Engineer: The target is a Streptomyces FHA domain-containing protein: MLLICSDPCLELSHGPGAPLTLGRHPDWAPDTAAVFADRPKVSRRHVSITVEPDGRAWAEEPPEGSHNGTFINGAKLMPGVRTPLRDDDQLRLGLRISITVRLYGPGTGAS

The starting binder is a nanobody, numbered sequentially along its chain: DVQLQASGGGSVQAGGSLRLSCVASQNISDARWAGWYRQVPGSQRERVALITRQVKYYAGSVEGRFTISRDNAKNSIYLQMNNLKPEDSAVYYCRAEWDSSYWGQGTQVTVSS

The predicted pose of the binder on its target:
Amino acid sequence: MLLICSDPCLELSHGPGAPLTLGRHPDWAPDTAAVFADRPKVSRRHVSITVEPDGRAWAEEPPEGSHNGTFINGAKLMPGVRTPLRDDDQLRLGLRISITVRLYGPGTGAS
Amino acid sequence: DVQLQASGGGSVQAGGSLRLSCVASQNISDARWAGWYRQVPGSQRERVALITRQVKYYAGSVEGRFTISRDNAKNSIYLQMNNLKPEDSAVYYCRAEWDSSYWGQGTQVTVSS
């Protein structure tokens, strides 16, 4: 699975296994904390992305939720509830960080 | 103390390419993130690119022209800079964070028109 954002310009690749955690907390979200350091409207623990061995993908906010919300195609996620991610979905963190979901992309090797 | 040794700077004409290297004295695979910054005299250092285990980030001004990479076996990070422009001229610094963050010494990149 690829996650692509043009502002900030970033590319994330994620496969089956442990969740990819998005946020500003250096221990909870080690892969994005430095990238989002100048984006204070991203929560410290914003949202987790999971990919199952069969290729199904999910987004889930922590039980406390995020300050500015997580949205899939404009629909706000309910904190603590897994929501399916589909190919070409727009995952938005707060107001300004829009991420395109690509379930089939370079570097995953899985479908 | 962690040391970061940057190299690969030089002078090139616009449209040219350079590859920067940064060797760490500590295991780079254990770093929370590593990256490249640049500074023009009289300005603040700006973030150019970062890499983690799962993320690559680029400043908008270098998107599509620069590629960050990491080689854990050589304990190094790289910045491949293609289609260089005069505005890319700066001192480039590598930076990485374990428990604390550390800066490398700069390497000068000069792009002439």

How does it sit?

Analyst: All structures and binding outcomes here are computational predictions, and none has been measured. The binder's CDR2 runs alongside a target strand and its adjoining loop, with Gln54, Lys56 and Tyr58 making backbone hydrogen bonds to target Ser13, Glu11 and Cys9. Binder Thr52 hydrogen-bonds to target Asp31. In CDR1, Arg32 forms a salt bridge with target Asp27, and Trp33 rests against target Ala34 in a helix.

Engineer: Taking this design as the baseline, does the K56R substitution in CDR2 tend to improve or spoil binding?

Analyst: It is predicted to do neither, so the baseline stays. Both residues bond to target Glu11 through the backbone, which probably makes the side-chain swap unimportant.

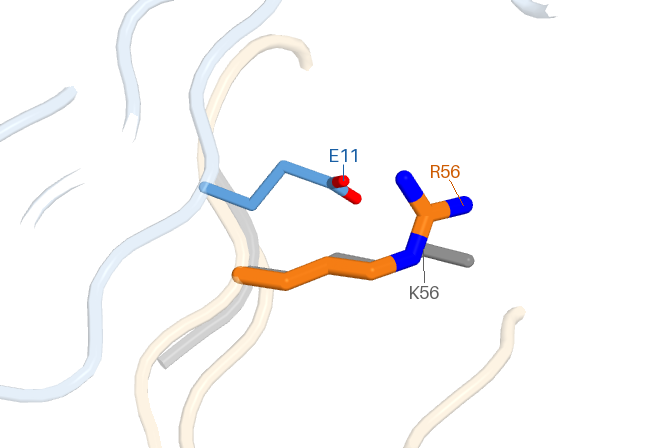
K56R beside target Glu11, with the old side chain gray, the new one orange and target residues blue. These views use one predicted model apiece and draw its polar contacts as dashes; the text counts only contacts that most of the models share.

Engineer: Hypothetically, would Q54R with Y57E make binding worse or better?

Analyst: Better, by prediction, and both carry forward. Binder Arg54 keeps glutamine's bonds to target Ser13 and His14, adds packing against Leu12, and forms a salt bridge with Asp31. Glu57 trades tyrosine's contact with target Pro8 for Leu10, retaining Val35. The charge pairing plausibly helps, but neither substitution is isolated.

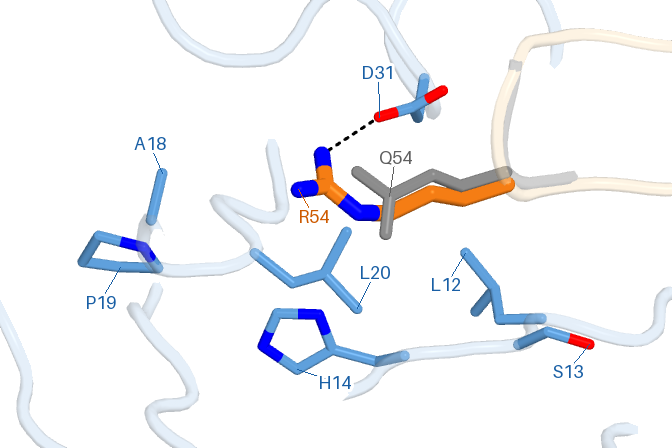
Q54R with target Leu12, Ser13, His14, Leu20 and Asp31.

Engineer: With R32Y and R54S, would you call the binder stronger or weaker?

Analyst: Far weaker in the prediction, with no reliable placement on the target. The binder's two arginines formed salt bridges with target Asp27 and Asp31. Neutral replacements cannot, though either loss could be responsible.

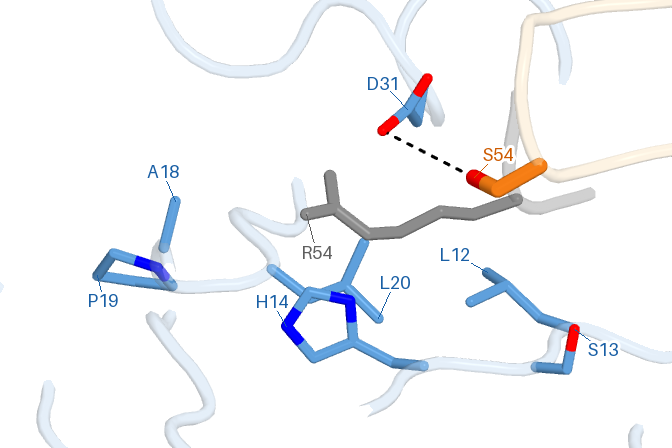
R54S with target Ser13, His14, Leu20 and Asp31.

Engineer: True or false: the R32Y, V55H variant binds less tightly than the baseline.

Analyst: True, it is predicted to bind much less tightly, and its position is uncertain. Binder Arg32 is lost again, while histidine may crowd the spot where Val55 meets target Leu12 and Asp31.

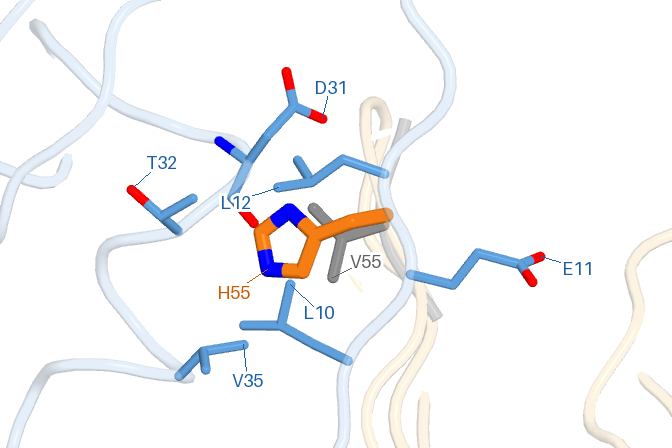
V55H, laid onto the earlier design's pose, near target Leu12, Asp31 and Val35.

Engineer: Does R53K with E57V show enhanced affinity?

Analyst: No, predicted affinity is greatly diminished, and no convincing complex emerges. Binder Arg53 bonded to target Asp31 through its backbone, which lysine could also do. That casts some suspicion on replacing Glu57, against target Leu10 and Val35, with a short, branched residue.

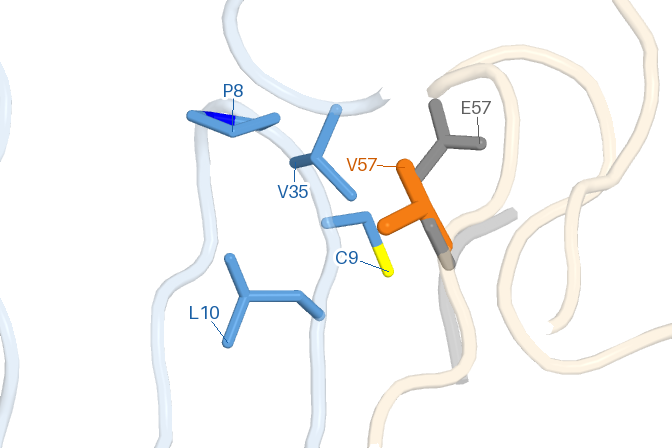
E57V with target Pro8, Cys9, Leu10 and Val35.

Engineer: Does Y58V tend to improve or spoil binding?

Analyst: Neither, in the model, and the baseline stands. Valine keeps tyrosine's backbone bond and packing with target Cys9, so the ring looks dispensable.

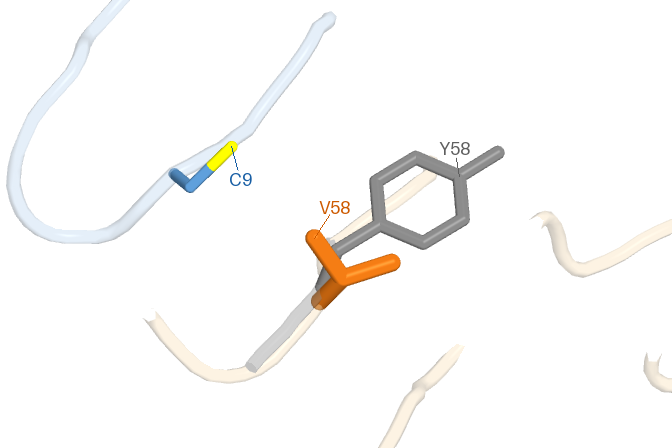
Y58V beside target Cys9.

Engineer: Would E57D make binding worse or better?

Analyst: Much worse, as computed, with no dependable binding arrangement. Aspartate keeps the charge but is one carbon shorter. Binder Glu57 may need that length to lie against target Leu10 and Val35 while holding its charge clear of them.

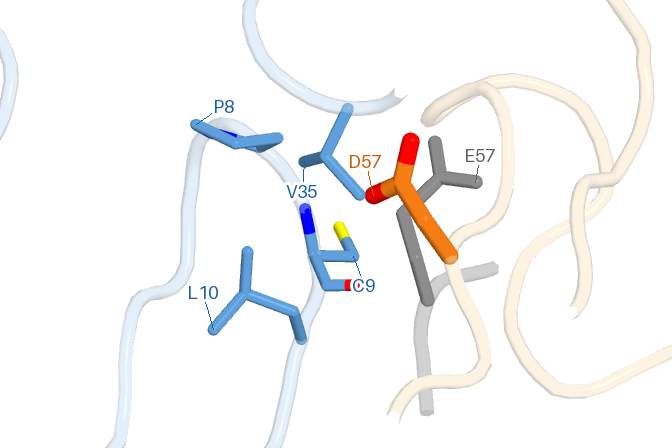
E57D with target Pro8, Cys9, Leu10 and Val35.

Engineer: Would R54S with Y58F give a stronger or weaker binder?

Analyst: Neither; predicted binding is comparable, so the baseline stays. Binder Ser54 loses the salt bridge but still hydrogen-bonds to target Asp31 and Ser13, while Phe58 keeps tyrosine's contacts with Cys9. Since serine is tolerated here, R32Y becomes the likelier cause of the earlier R32Y, R54S result.

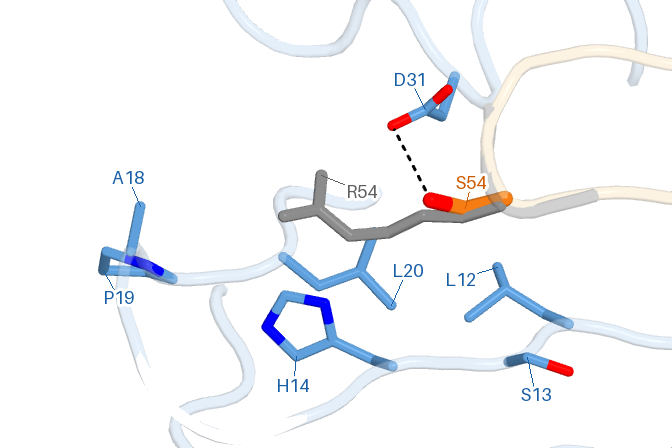
R54S with target Ser13, His14, Leu20 and Asp31.

Engineer: True or false: R53L with S100G binds less tightly than the baseline.

Analyst: False; it is predicted to bind more tightly, and both join the baseline. Binder Leu53 only grazes target Asp31, where arginine made a backbone bond. Position 100, in CDR3, has no consistent target contact before or after. The contacts don't explain the gain.

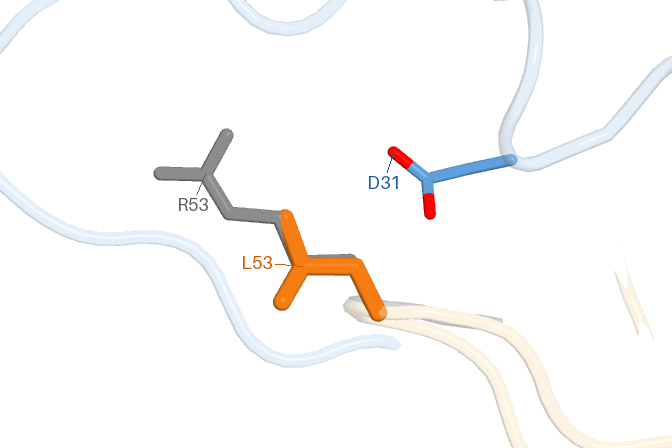
R53L beside target Asp31.

Engineer: Does R54H with E57A enhance affinity?

Analyst: No, computed affinity falls sharply, and the binder finds no convincing position. Histidine lacks Arg54's reach and dependable charge near target Asp31, and alanine offers little to target Leu10 and Val35. This fits a need for length at binder position 57, without isolating it.

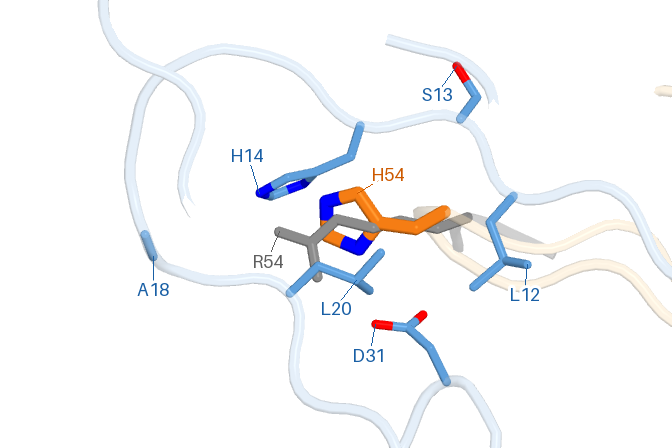
R54H with target Leu12, Ser13, His14 and Asp31.

Engineer: Does V55A tend to improve or spoil binding?

Analyst: It improves predicted binding greatly and enters the baseline. Alanine still touches target Leu12 and Asp31. Binder Arg54 gains a hydrogen bond to the backbone of target Ala18, while Glu57 loses its contact with Leu10. The smaller side chain may let CDR2 settle more comfortably.

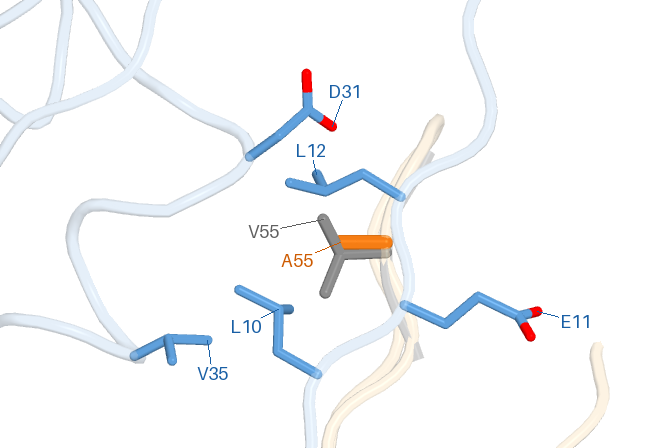
V55A with target Leu10, Leu12, Asp31 and Val35.

Engineer: Would E57R with Y58W make binding worse or better?

Analyst: Worse, in the prediction. Binder Arg57 extends beyond target Val35 to Pro8 and Leu10 and forms a salt bridge with Asp38, but approaches the like-charged Arg39. Trp58 keeps Cys9 and adds Leu10 and Glu11. Meanwhile, binder Arg54 loses its backbone bond to target Asp31, and Ala55 leaves Leu12. Repulsion or a shifted CDR2 may outweigh the new contacts.

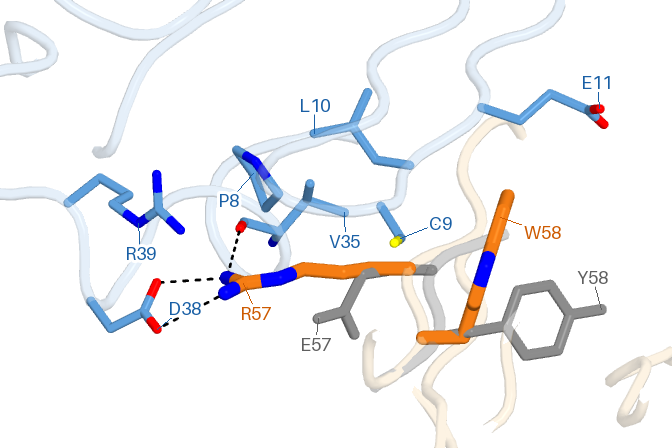
E57R and Y58W with target Cys9, Leu10, Val35, Asp38 and Arg39.

Engineer: Would T52Y with R54F give a stronger or weaker binder?

Analyst: A far weaker one is predicted, without a trustworthy placement. Binder Thr52's small side chain bonded to target Asp31, and Arg54 reached the Ala18 backbone. Two aromatic rings may crowd this polar spot.

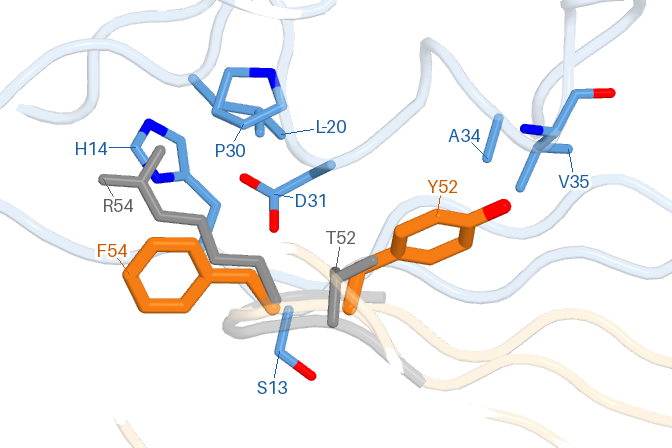
R54F and T52Y, laid onto the earlier design's pose, near target Ser13, His14, Leu20 and Asp31.

Engineer: True or false: T52Y with K56R binds less tightly than the baseline.

Analyst: True, much less tightly by prediction, again with no reliable pose. K56R, facing target Glu11, was harmless in an earlier baseline, so tyrosine disrupting Thr52's fit against target Asp31 is the likelier cause.

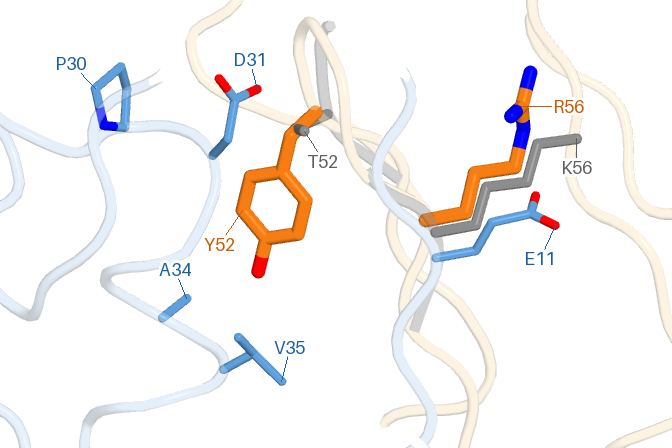
T52Y and K56R with target Glu11, Pro30, Asp31 and Ala34.

Engineer: Does A55L enhance affinity?

Analyst: No, modelled affinity is diminished. Leucine adds target Thr32 and Val35 to alanine's contacts, and binder Glu57 regains Leu10, but Arg54 loses its bond to target Ala18. That bond is also absent with valine, suggesting that bulk here displaces the neighboring arginine.

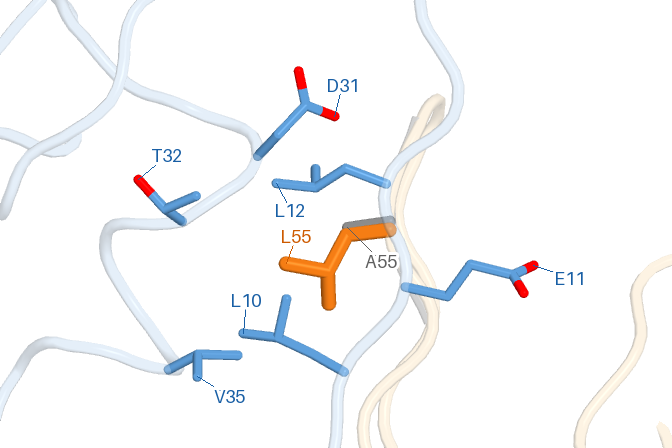
A55L with target Leu12, Asp31, Thr32 and Val35.

Engineer: Does L53K with E57D tend to improve or spoil binding?

Analyst: It spoils predicted binding badly. Binder Lys53 brushes target Asp31 as leucine did, and Asp57 still meets Val35, so the contacts don't account for the drop. E57D alone was also strongly disfavored, making it the main suspect.

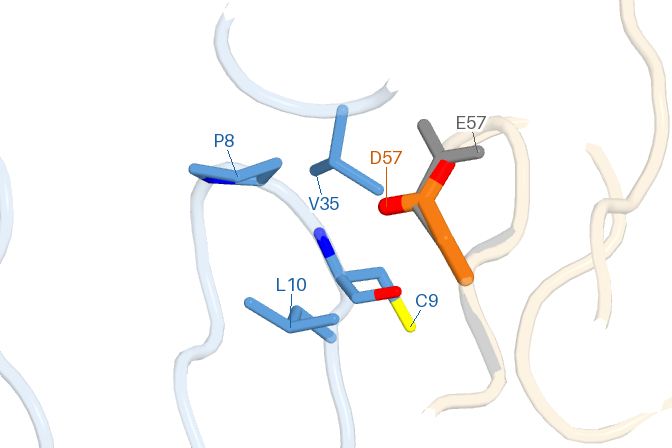
E57D with target Pro8, Cys9, Leu10 and Val35.

Engineer: Which design is best overall?

Analyst: The one carrying R53L, Q54R, V55A, Y57E and S100G, predicted to bind far better than the start, with a confidently modelled interface: DVQLQASGGGSVQAGGSLRLSCVASQNISDARWAGWYRQVPGSQRERVALITLRAKEYAGSVEGRFTISRDNAKNSIYLQMNNLKPEDSAVYYCRAEWDGSYWGQGTQVTVSS

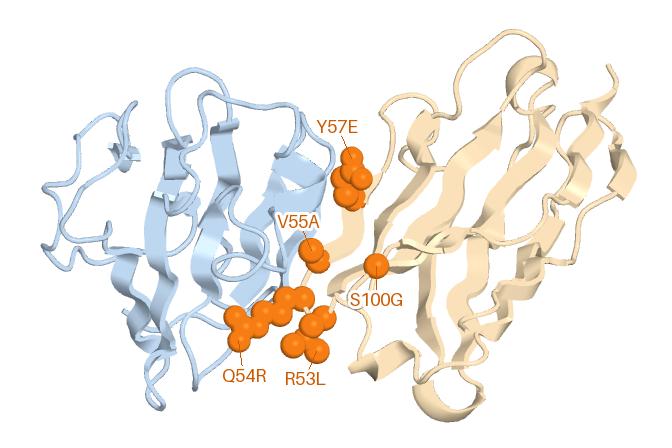
The final complex, target pale blue and binder pale orange, with side chains that differ from the start as orange spheres.

Engineer: What does this target want from a binder?

Analyst: The predictions favor a CDR2 whose backbone pairs with target Ser13, Glu11 and Cys9 through binder positions 54, 56 and 58. Side chains have some latitude there: arginine or serine at 54, lysine or arginine at 56, and tyrosine, phenylalanine or valine at 58.

Around target Asp31, they favor small, polar Thr52 and tiny Ala55, with Arg54 reaching the Ala18 backbone. Glu57 suits the surface by target Val35, and Arg32 is worth keeping opposite target Asp27. Leu53 and Gly100 help as a pair, for unclear reasons.

They disfavor bulk at binder position 55 and aspartate at 57. From paired substitutions, they also caution against tyrosine at 32 or 52 and other short residues at 57. Extra contacts alone do not ensure better predicted binding.